The target is spore-associated protein A from Streptomycetaceae.

Target sequence: MAAAALTFAPAANAADQVPAASAAAGNHGCSGSLIDSYPVLDQGSTWGTTYLYYDASTGDNCAVAVKSSGGYKGTASLTRVQLERCESSTPGTCGDTDASIEDAGQYSYYAGPVVLNAAGRCLNISAEIWDPTQVEVARIDYTAVHCG

Starting minibinder sequence: MDYVKELEKLLAIVEGFLARLKKKYRAATDPALKERVLQVIHAAHDFESSVNGQILPILLFPNQPERYPLIARKFNESAVSLVRLTERVREVLR

In silico complex, binder last:
């Protein structure tokens, strides 16, 4: 049947993203207060920042990975943010994960928001920003943090 | 054993591989070769991420001796994975 329908699989996220300045003012669709930020690094160079928000009214964590000029802001490139809930509440030791949420796509400005309730549990946080050719990547991975 | 130092040695090796692989990728004109080199570049990035994911918890949470058997096992798995990655790197850089 229509192979052309597969070529139209939604890549609309890359074309429809709100510019980073506007999204930063609206905290990229996250609720709650900013509680941490993580530089997304390639060999010490910052390509972007992953922001973590916490909404005390719901217990939700919300993360976005935002590209900087050093991370191809304004140019579509593979960008990913992920939260995982650890079964453990012990810092540094996740154990198994029992929930995961990820946003990945050819994004010009940011990946996310991704929302996950991890009350009383540790959180794994990861993000990547690729160059458009997928030869270079900046990554961060934090295991079993925010264990409260 | 100082596993952070040993893991950093693995990182130094794979960073050397990445520099050479990226140079090969940019110089290659044959699309099939470029694709094979790119696949090895991605494997090298995944290896690097895995090793960094082992180092960071050790640095952040250093007083957890109950984790030492897991740390040793993951290090040995990474060392084995590096041998296999080295073979792939050598093959595409030939």
């Amino acid at each position: 049947m229509a192979a052309a329908a597969l070529t139209f699989a939604p890549a609309a996220n890359a074309a429809d993203q709100v510019p980073a300045a506007s999204a930063a003012a609206g905290n990229h669709g996250c609720s709650g207060s900013l509680i941490d930020s993580y530089p997304v690094l390639d060999q010490g160079s910052t390509w972007g920042t992953t922001y973590l928000y916490y909404d005390a009214s719901t217990g939700d964590n919300c993360a976005v990975a935002v590209k900087s000029s050093g991370g191809y802001k304004g140019t579509a490139s593979l960008t990913r943010v992920q939260l995982e809930r650890c079964e453990s509440s012990t810092p540094g030791t996740c154990g198994d994960t029992d929930a995961s949420i990820e946003d990945a796509g050819q994004y010009s400005y940011y990946a996310g928001p991704v929302v996950l309730n991890a009350a009383g549990r540790c959180l794994n946080i990861s993000a990547e920003i690729w160059d458009p050719t997928q030869v270079e990547v900046a990554r961060i991975d934090y295991t079993a943090v925010h264990c409260g | 054993m100082d596993y952070v130092k040993e893991l950093e040695k693995l990182l130094a090796i794979v960073e050397g591989f990445l520099a050479r692989l990226k140079k090969k990728y940019r110089a290659a004109t044959d699309p099939a070769l470029k694709e094979r080199v790119l696949q090895v570049i991605h494997a090298a990035h995944d290896f690097e991420s895995s090793v960094n994911g082992q180092i960071l918890p050790i640095l952040l949470f250093p007083n957890q001796p109950e984790r030492y058997p897991l740390i040793a096992r993951k290090f040995n798995e990474s060392a084995v994975s590096l041998v296999r990655l080295t073979e792939r790197v050598r093959e595409v850089l030939r």

All structures and binding effects described here were computed, not measured.

## Candidate 1

Engineered into the starting binder, Y to A at position 25 and I to A at position 41 sharply loosened predicted binding. Y25 on helix 1 and I41 on helix 2 had both packed against V135, in a target loop. The variant could not be placed reliably, perhaps because two methyl groups covered too little of that valine.

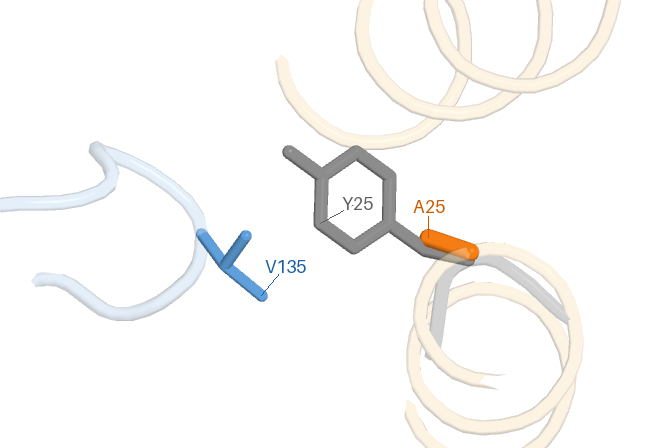
Y to A at position 25 near target V135, overlaid on the parent's pose, with the old side chain gray, the new one orange and target residues blue. Dashes in these pictures mark polar contacts in a single prediction; the discussion ignores those that don't recur across predictions.

## Candidate 2

Swapping E to H at position 15 and F to L at position 61 reduced predicted affinity. On helix 1, the histidine lost the glutamate's hydrogen bond to target Q43. In the loop after helix 2, the leucine still lay against target P91 and G92, though with less surface to offer than a ring. Either swap could have been responsible.

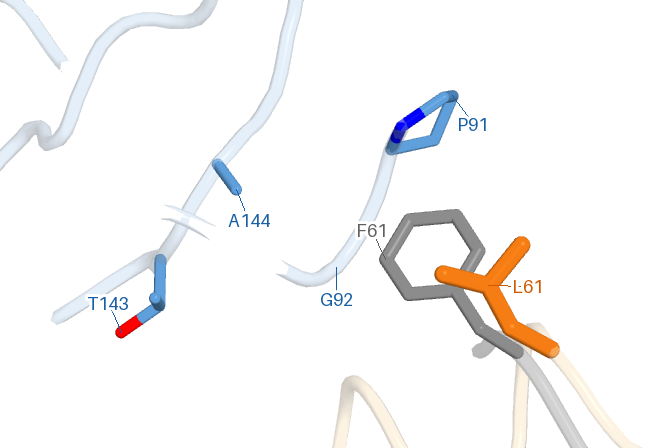
F to L at position 61, with target P91, G92, T143 and A144.

## Candidate 3

Together, G to S at position 53 and Q to S at position 64 appeared to favor binding in the model. G53 on helix 2 had only grazed target T143, whereas serine packed against D141. In the binder's loop, S64 gave up the glutamine's hydrogen bond to the target's P91 backbone. Serine may have filled a small gap and steadied the helix, but neither swap was tested alone. This became the parent sequence.

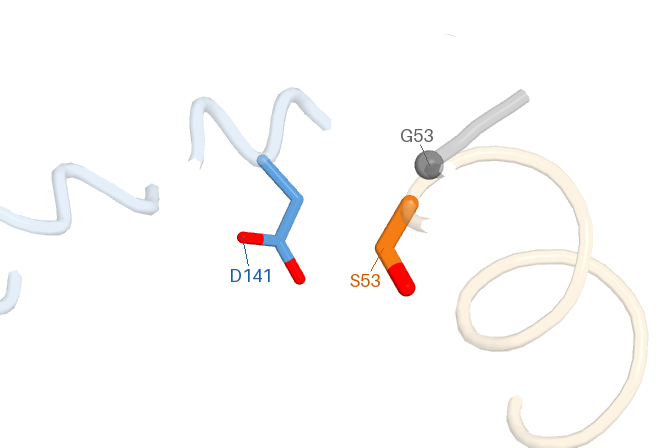
G to S at position 53, with target D141.

## Candidate 4

On its own, F to L at position 61 made the new parent much less sticky in the prediction. This time the leucine only brushed target P91, and the binder also lost the contacts of I41 with V135 and L60 with Y142. A flat ring probably suited the target's proline-glycine loop better than a branched side chain.

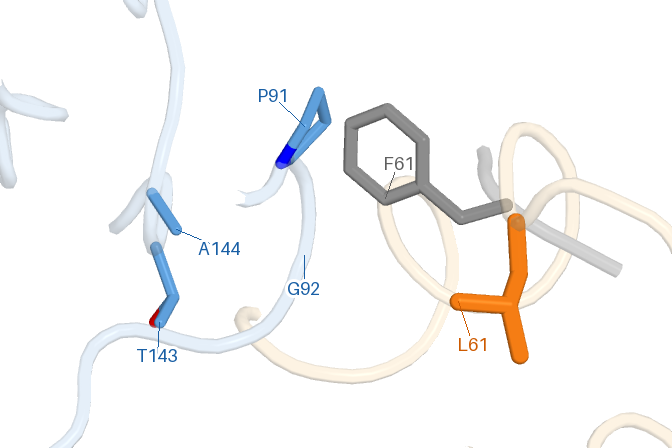
F to L at position 61, with target P91, G92, T143 and A144.

## Candidate 5

Swapped into the parent sequence, K to N at position 22 and L to Y at position 56 severely impaired predicted binding. K22 on helix 1 had packed against target V135 and E136, forming a salt bridge with the latter, while L56 on helix 2 had rested on Y142. No trustworthy arrangement emerged for the variant, leaving both the lost charge and the added bulk as suspects.

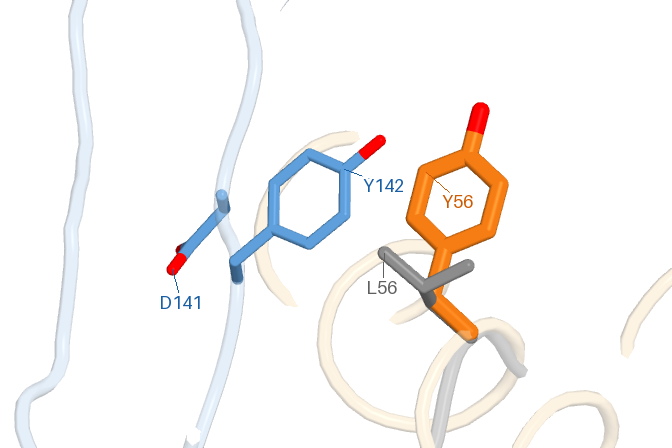
L to Y at position 56, overlaid on the parent's pose, with target D141 and Y142.

## Candidate 6

H to L at position 45, with F to R at position 61, greatly loosened modelled binding. On helix 2, L45 kept the histidine's packing on target W130 and V137 and its main-chain hydrogen bond to R139, but could not hydrogen-bond through its side chain to the V135 backbone. R61 left the target's P91 and G92, and L60 came off Y142, so both ends of the interface suffered.

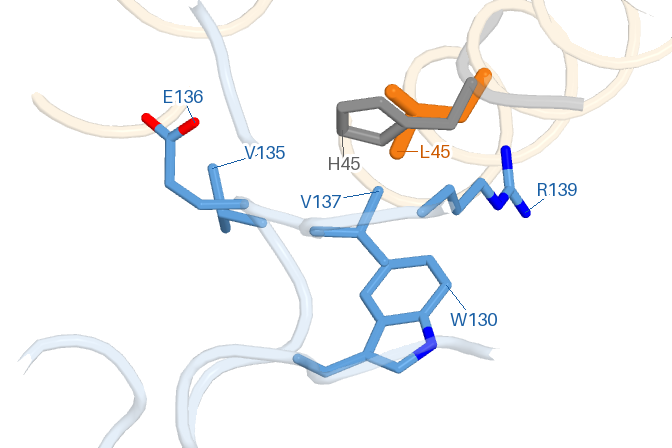
H to L at position 45, with target W130, V135, V137 and R139.

## Candidate 7

The variant with E to R at position 35 and H to I at position 45 had far lower predicted affinity. Position 35, on helix 2, made no lasting target contact either way. I45 still packed on target W130 and V137 but lost both hydrogen bonds, and I41 slipped off V135. Hydrophobic packing alone seemed a poor substitute for histidine.

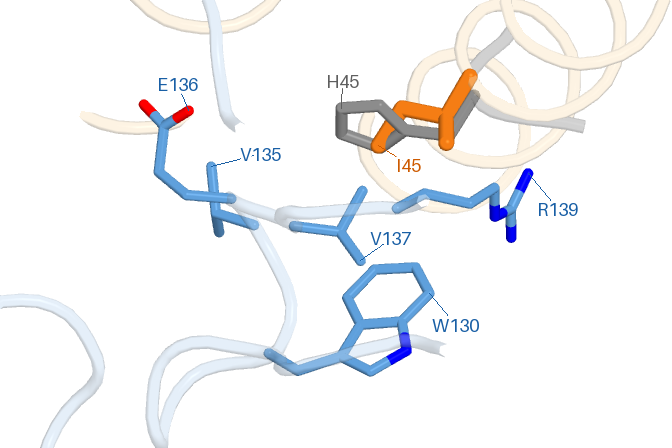
H to I at position 45, with target W130, V135, V137 and R139.

## Candidate 8

Taken together, Y to H at position 25 and L to Y at position 38 strongly disfavored binding in the calculation. Both original residues had packed on target V135. The smaller, more polar H25 hardly reached it, while Y38 on helix 2 touched both Q134 and V135, and I41 lost its contact. The hydrophobic cluster around the valine apparently depended on a close fit.

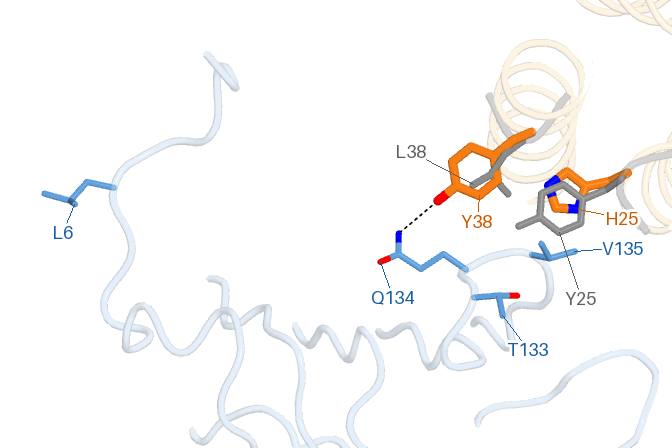
Y to H at position 25 and L to Y at position 38, with target Q134 and V135.

## Candidate 9

L to K at position 60 was predicted to make the binder less sticky. At the end of helix 2, the leucine had packed against target Y142, whereas the lysine merely skimmed V145. A flexible, charged side chain was probably a poorer cover for the aromatic ring.

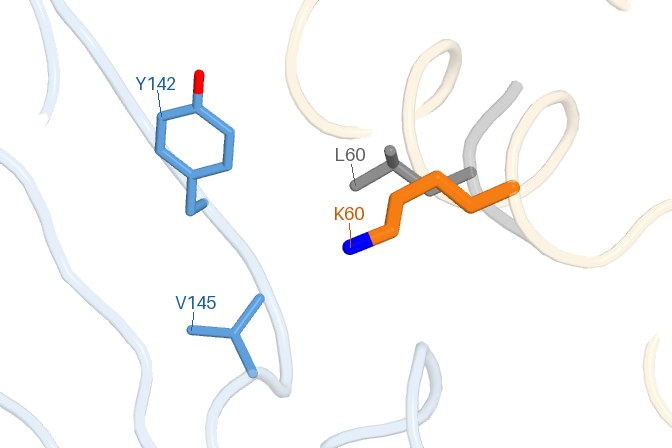
L to K at position 60, with target Y142 and V145.

## Candidate 10

Swapping E to Y at position 35 and S to I at position 49 impaired predicted binding. Position 35 again stayed clear of the target. Midway along helix 2, S49 had packed on target R139, and isoleucine extended that contact to I140 and D141. However, L60 lost Y142, so the extra bulk may have shifted the helix on the target strand.

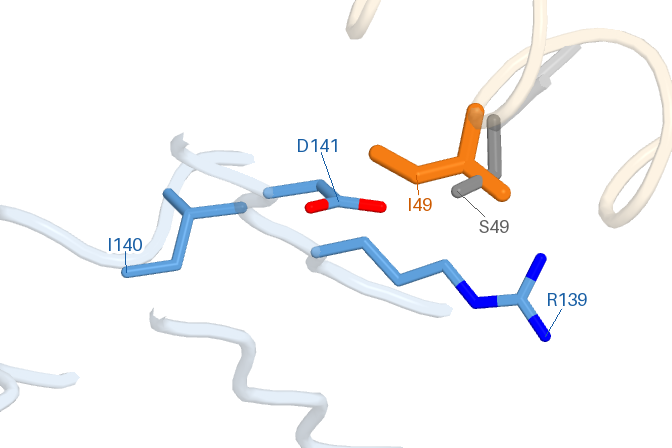
S to I at position 49, with target R139, I140 and D141.

## Candidate 11

H to Y at position 45, with S back to G at position 53, loosened predicted binding considerably. Y45 kept both hydrogen bonds and packed more widely, on target W130, V135, V137 and R139. Meanwhile G53 lost the serine's contact with D141, and I41 left V135. Crowding by the larger ring and removal of the serine were both plausible causes.

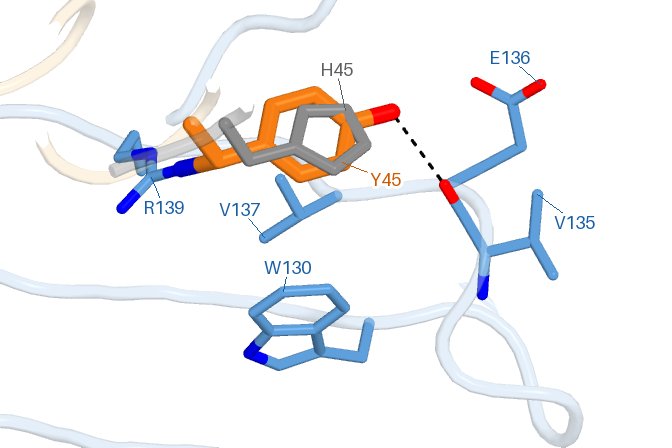
H to Y at position 45, with target W130, V135, V137 and R139.

## Candidate 12

L to R at position 56 was an affinity-reducing swap in the model. The arginine found no stable partner, and neither it nor L60 packed on target Y142. The binder gained a main-chain hydrogen bond from S53 to T143 and packing of P57 on T143, but these apparently did not make up for uncovering the tyrosine.

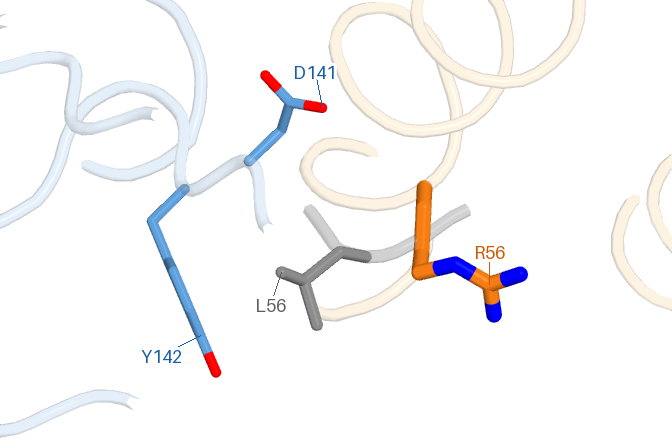
L to R at position 56, with target D141 and Y142.

## Candidate 13

K to R at position 34 and F to K at position 61 were together predicted to disfavor binding heavily. Neither residue at position 34, on helix 2, engaged the target. K61 lost the ring's packing on target P91 and G92, the likelier cause given the earlier leucine and arginine variants.

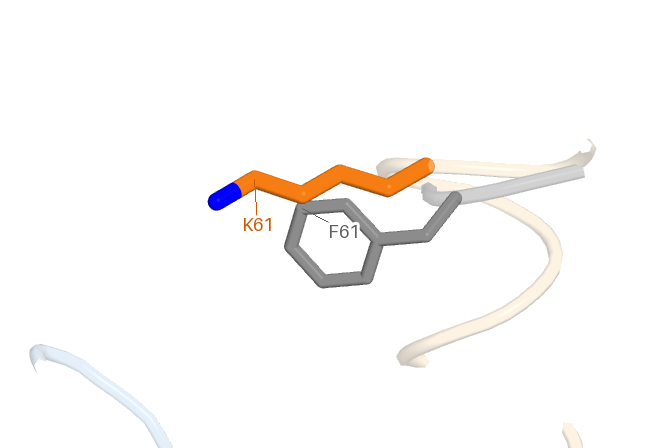
F to K at position 61, with the parent overlaid on the new pose and no target residue near enough to draw.

## Candidate 14

Alone, H to R at position 45 left the binder far less sticky in the prediction. Arginine kept the packing on target W130 and V137 and both hydrogen bonds, and added a salt bridge to E136. Only I41's contact with V135 disappeared, so the contacts did not readily explain so large a drop. With leucine, isoleucine and tyrosine variants also faring badly, histidine's compact, polar ring seemed to fit particularly well.

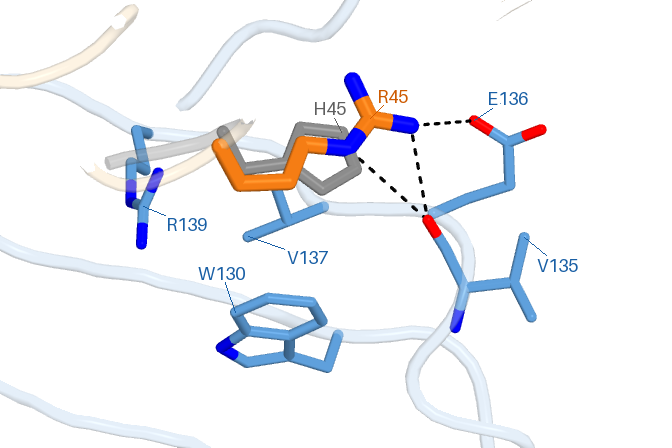
H to R at position 45, with target W130, V135, E136, V137 and R139.

## Candidate 15

Swapped into the parent sequence, E to Y at position 15 and R to L at position 67 boosted predicted binding. E15 had no steady contact in this parent, whereas tyrosine packed against target Q43. On helix 3, L67 traded the arginine's hydrogen bonds to the G92 backbone and T93 for packing on G92. The new packing presumably outweighed both that loss and the approach of binder E48 to the like-charged target D42, though each swap's share was unknown. Both were carried forward.

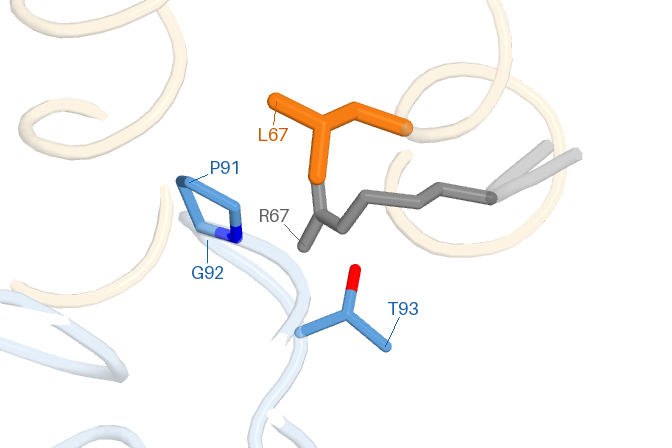
R to L at position 67, with target P91, G92 and T93.

## Candidate 16

P to N at position 57 tightened predicted binding. The proline, late in helix 2, had made no steady target contact. Asparagine hydrogen-bonded to the backbones of target G92 and T143, bridging a loop and a strand, and S53 gained a hydrogen bond to the D141 backbone. The short amide seemed well suited to these exposed main-chain groups, and removing proline may also have relaxed the helix. The swap was kept.

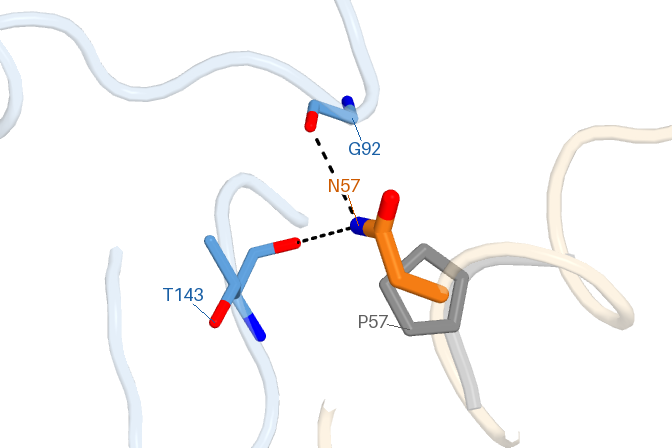
P to N at position 57, with target G92 and T143.

## The final design and what the target wants

Candidate 16 was the best overall, carrying Y15, S53, N57, S64 and L67. It had a confidently modelled interface and was predicted to bind far better than the starting design.

Final sequence: MDYVKELEKLLAIVYGFLARLKKKYRAATDPALKERVLQVIHAAHDFESSVNSQILNILLFPNSPELYPLIARKFNESAVSLVRLTERVREVLR

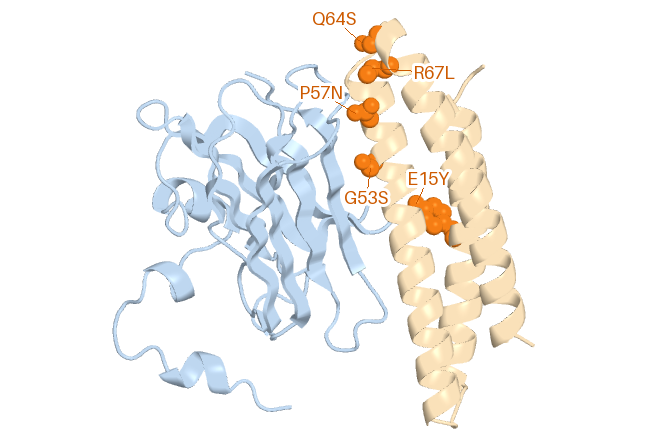
The final complex, with the target pale blue, the binder pale orange and side chains that differ from the start as orange spheres.

The predictions favored hydrophobic cover at both ends of the interface. At one end, binder Y25 and L38 packed on target V135, with K22 pairing with E136. At the other, L56 and L60 covered Y142, and F61 lay on P91 and G92. Tyrosine at 15 and leucine at 67 were favored as a pair, adding packing at the edges.

Between the ends, the predictions favored compact polar side chains that reached the target's backbone: H45 to V135, S53 to D141, and N57 to G92 and T143. Binder H42, against W130 and Q134, and D46, paired with R139, also contributed contacts but were never varied.

The predictions argued against replacing H45 or F61, putting positive charges at 56 or 60, and reshaping the cluster around target V135. Extra bulk at 38, 45 or 49 also accompanied weaker predicted binding, even when it added local contacts, and each time packing was lost elsewhere.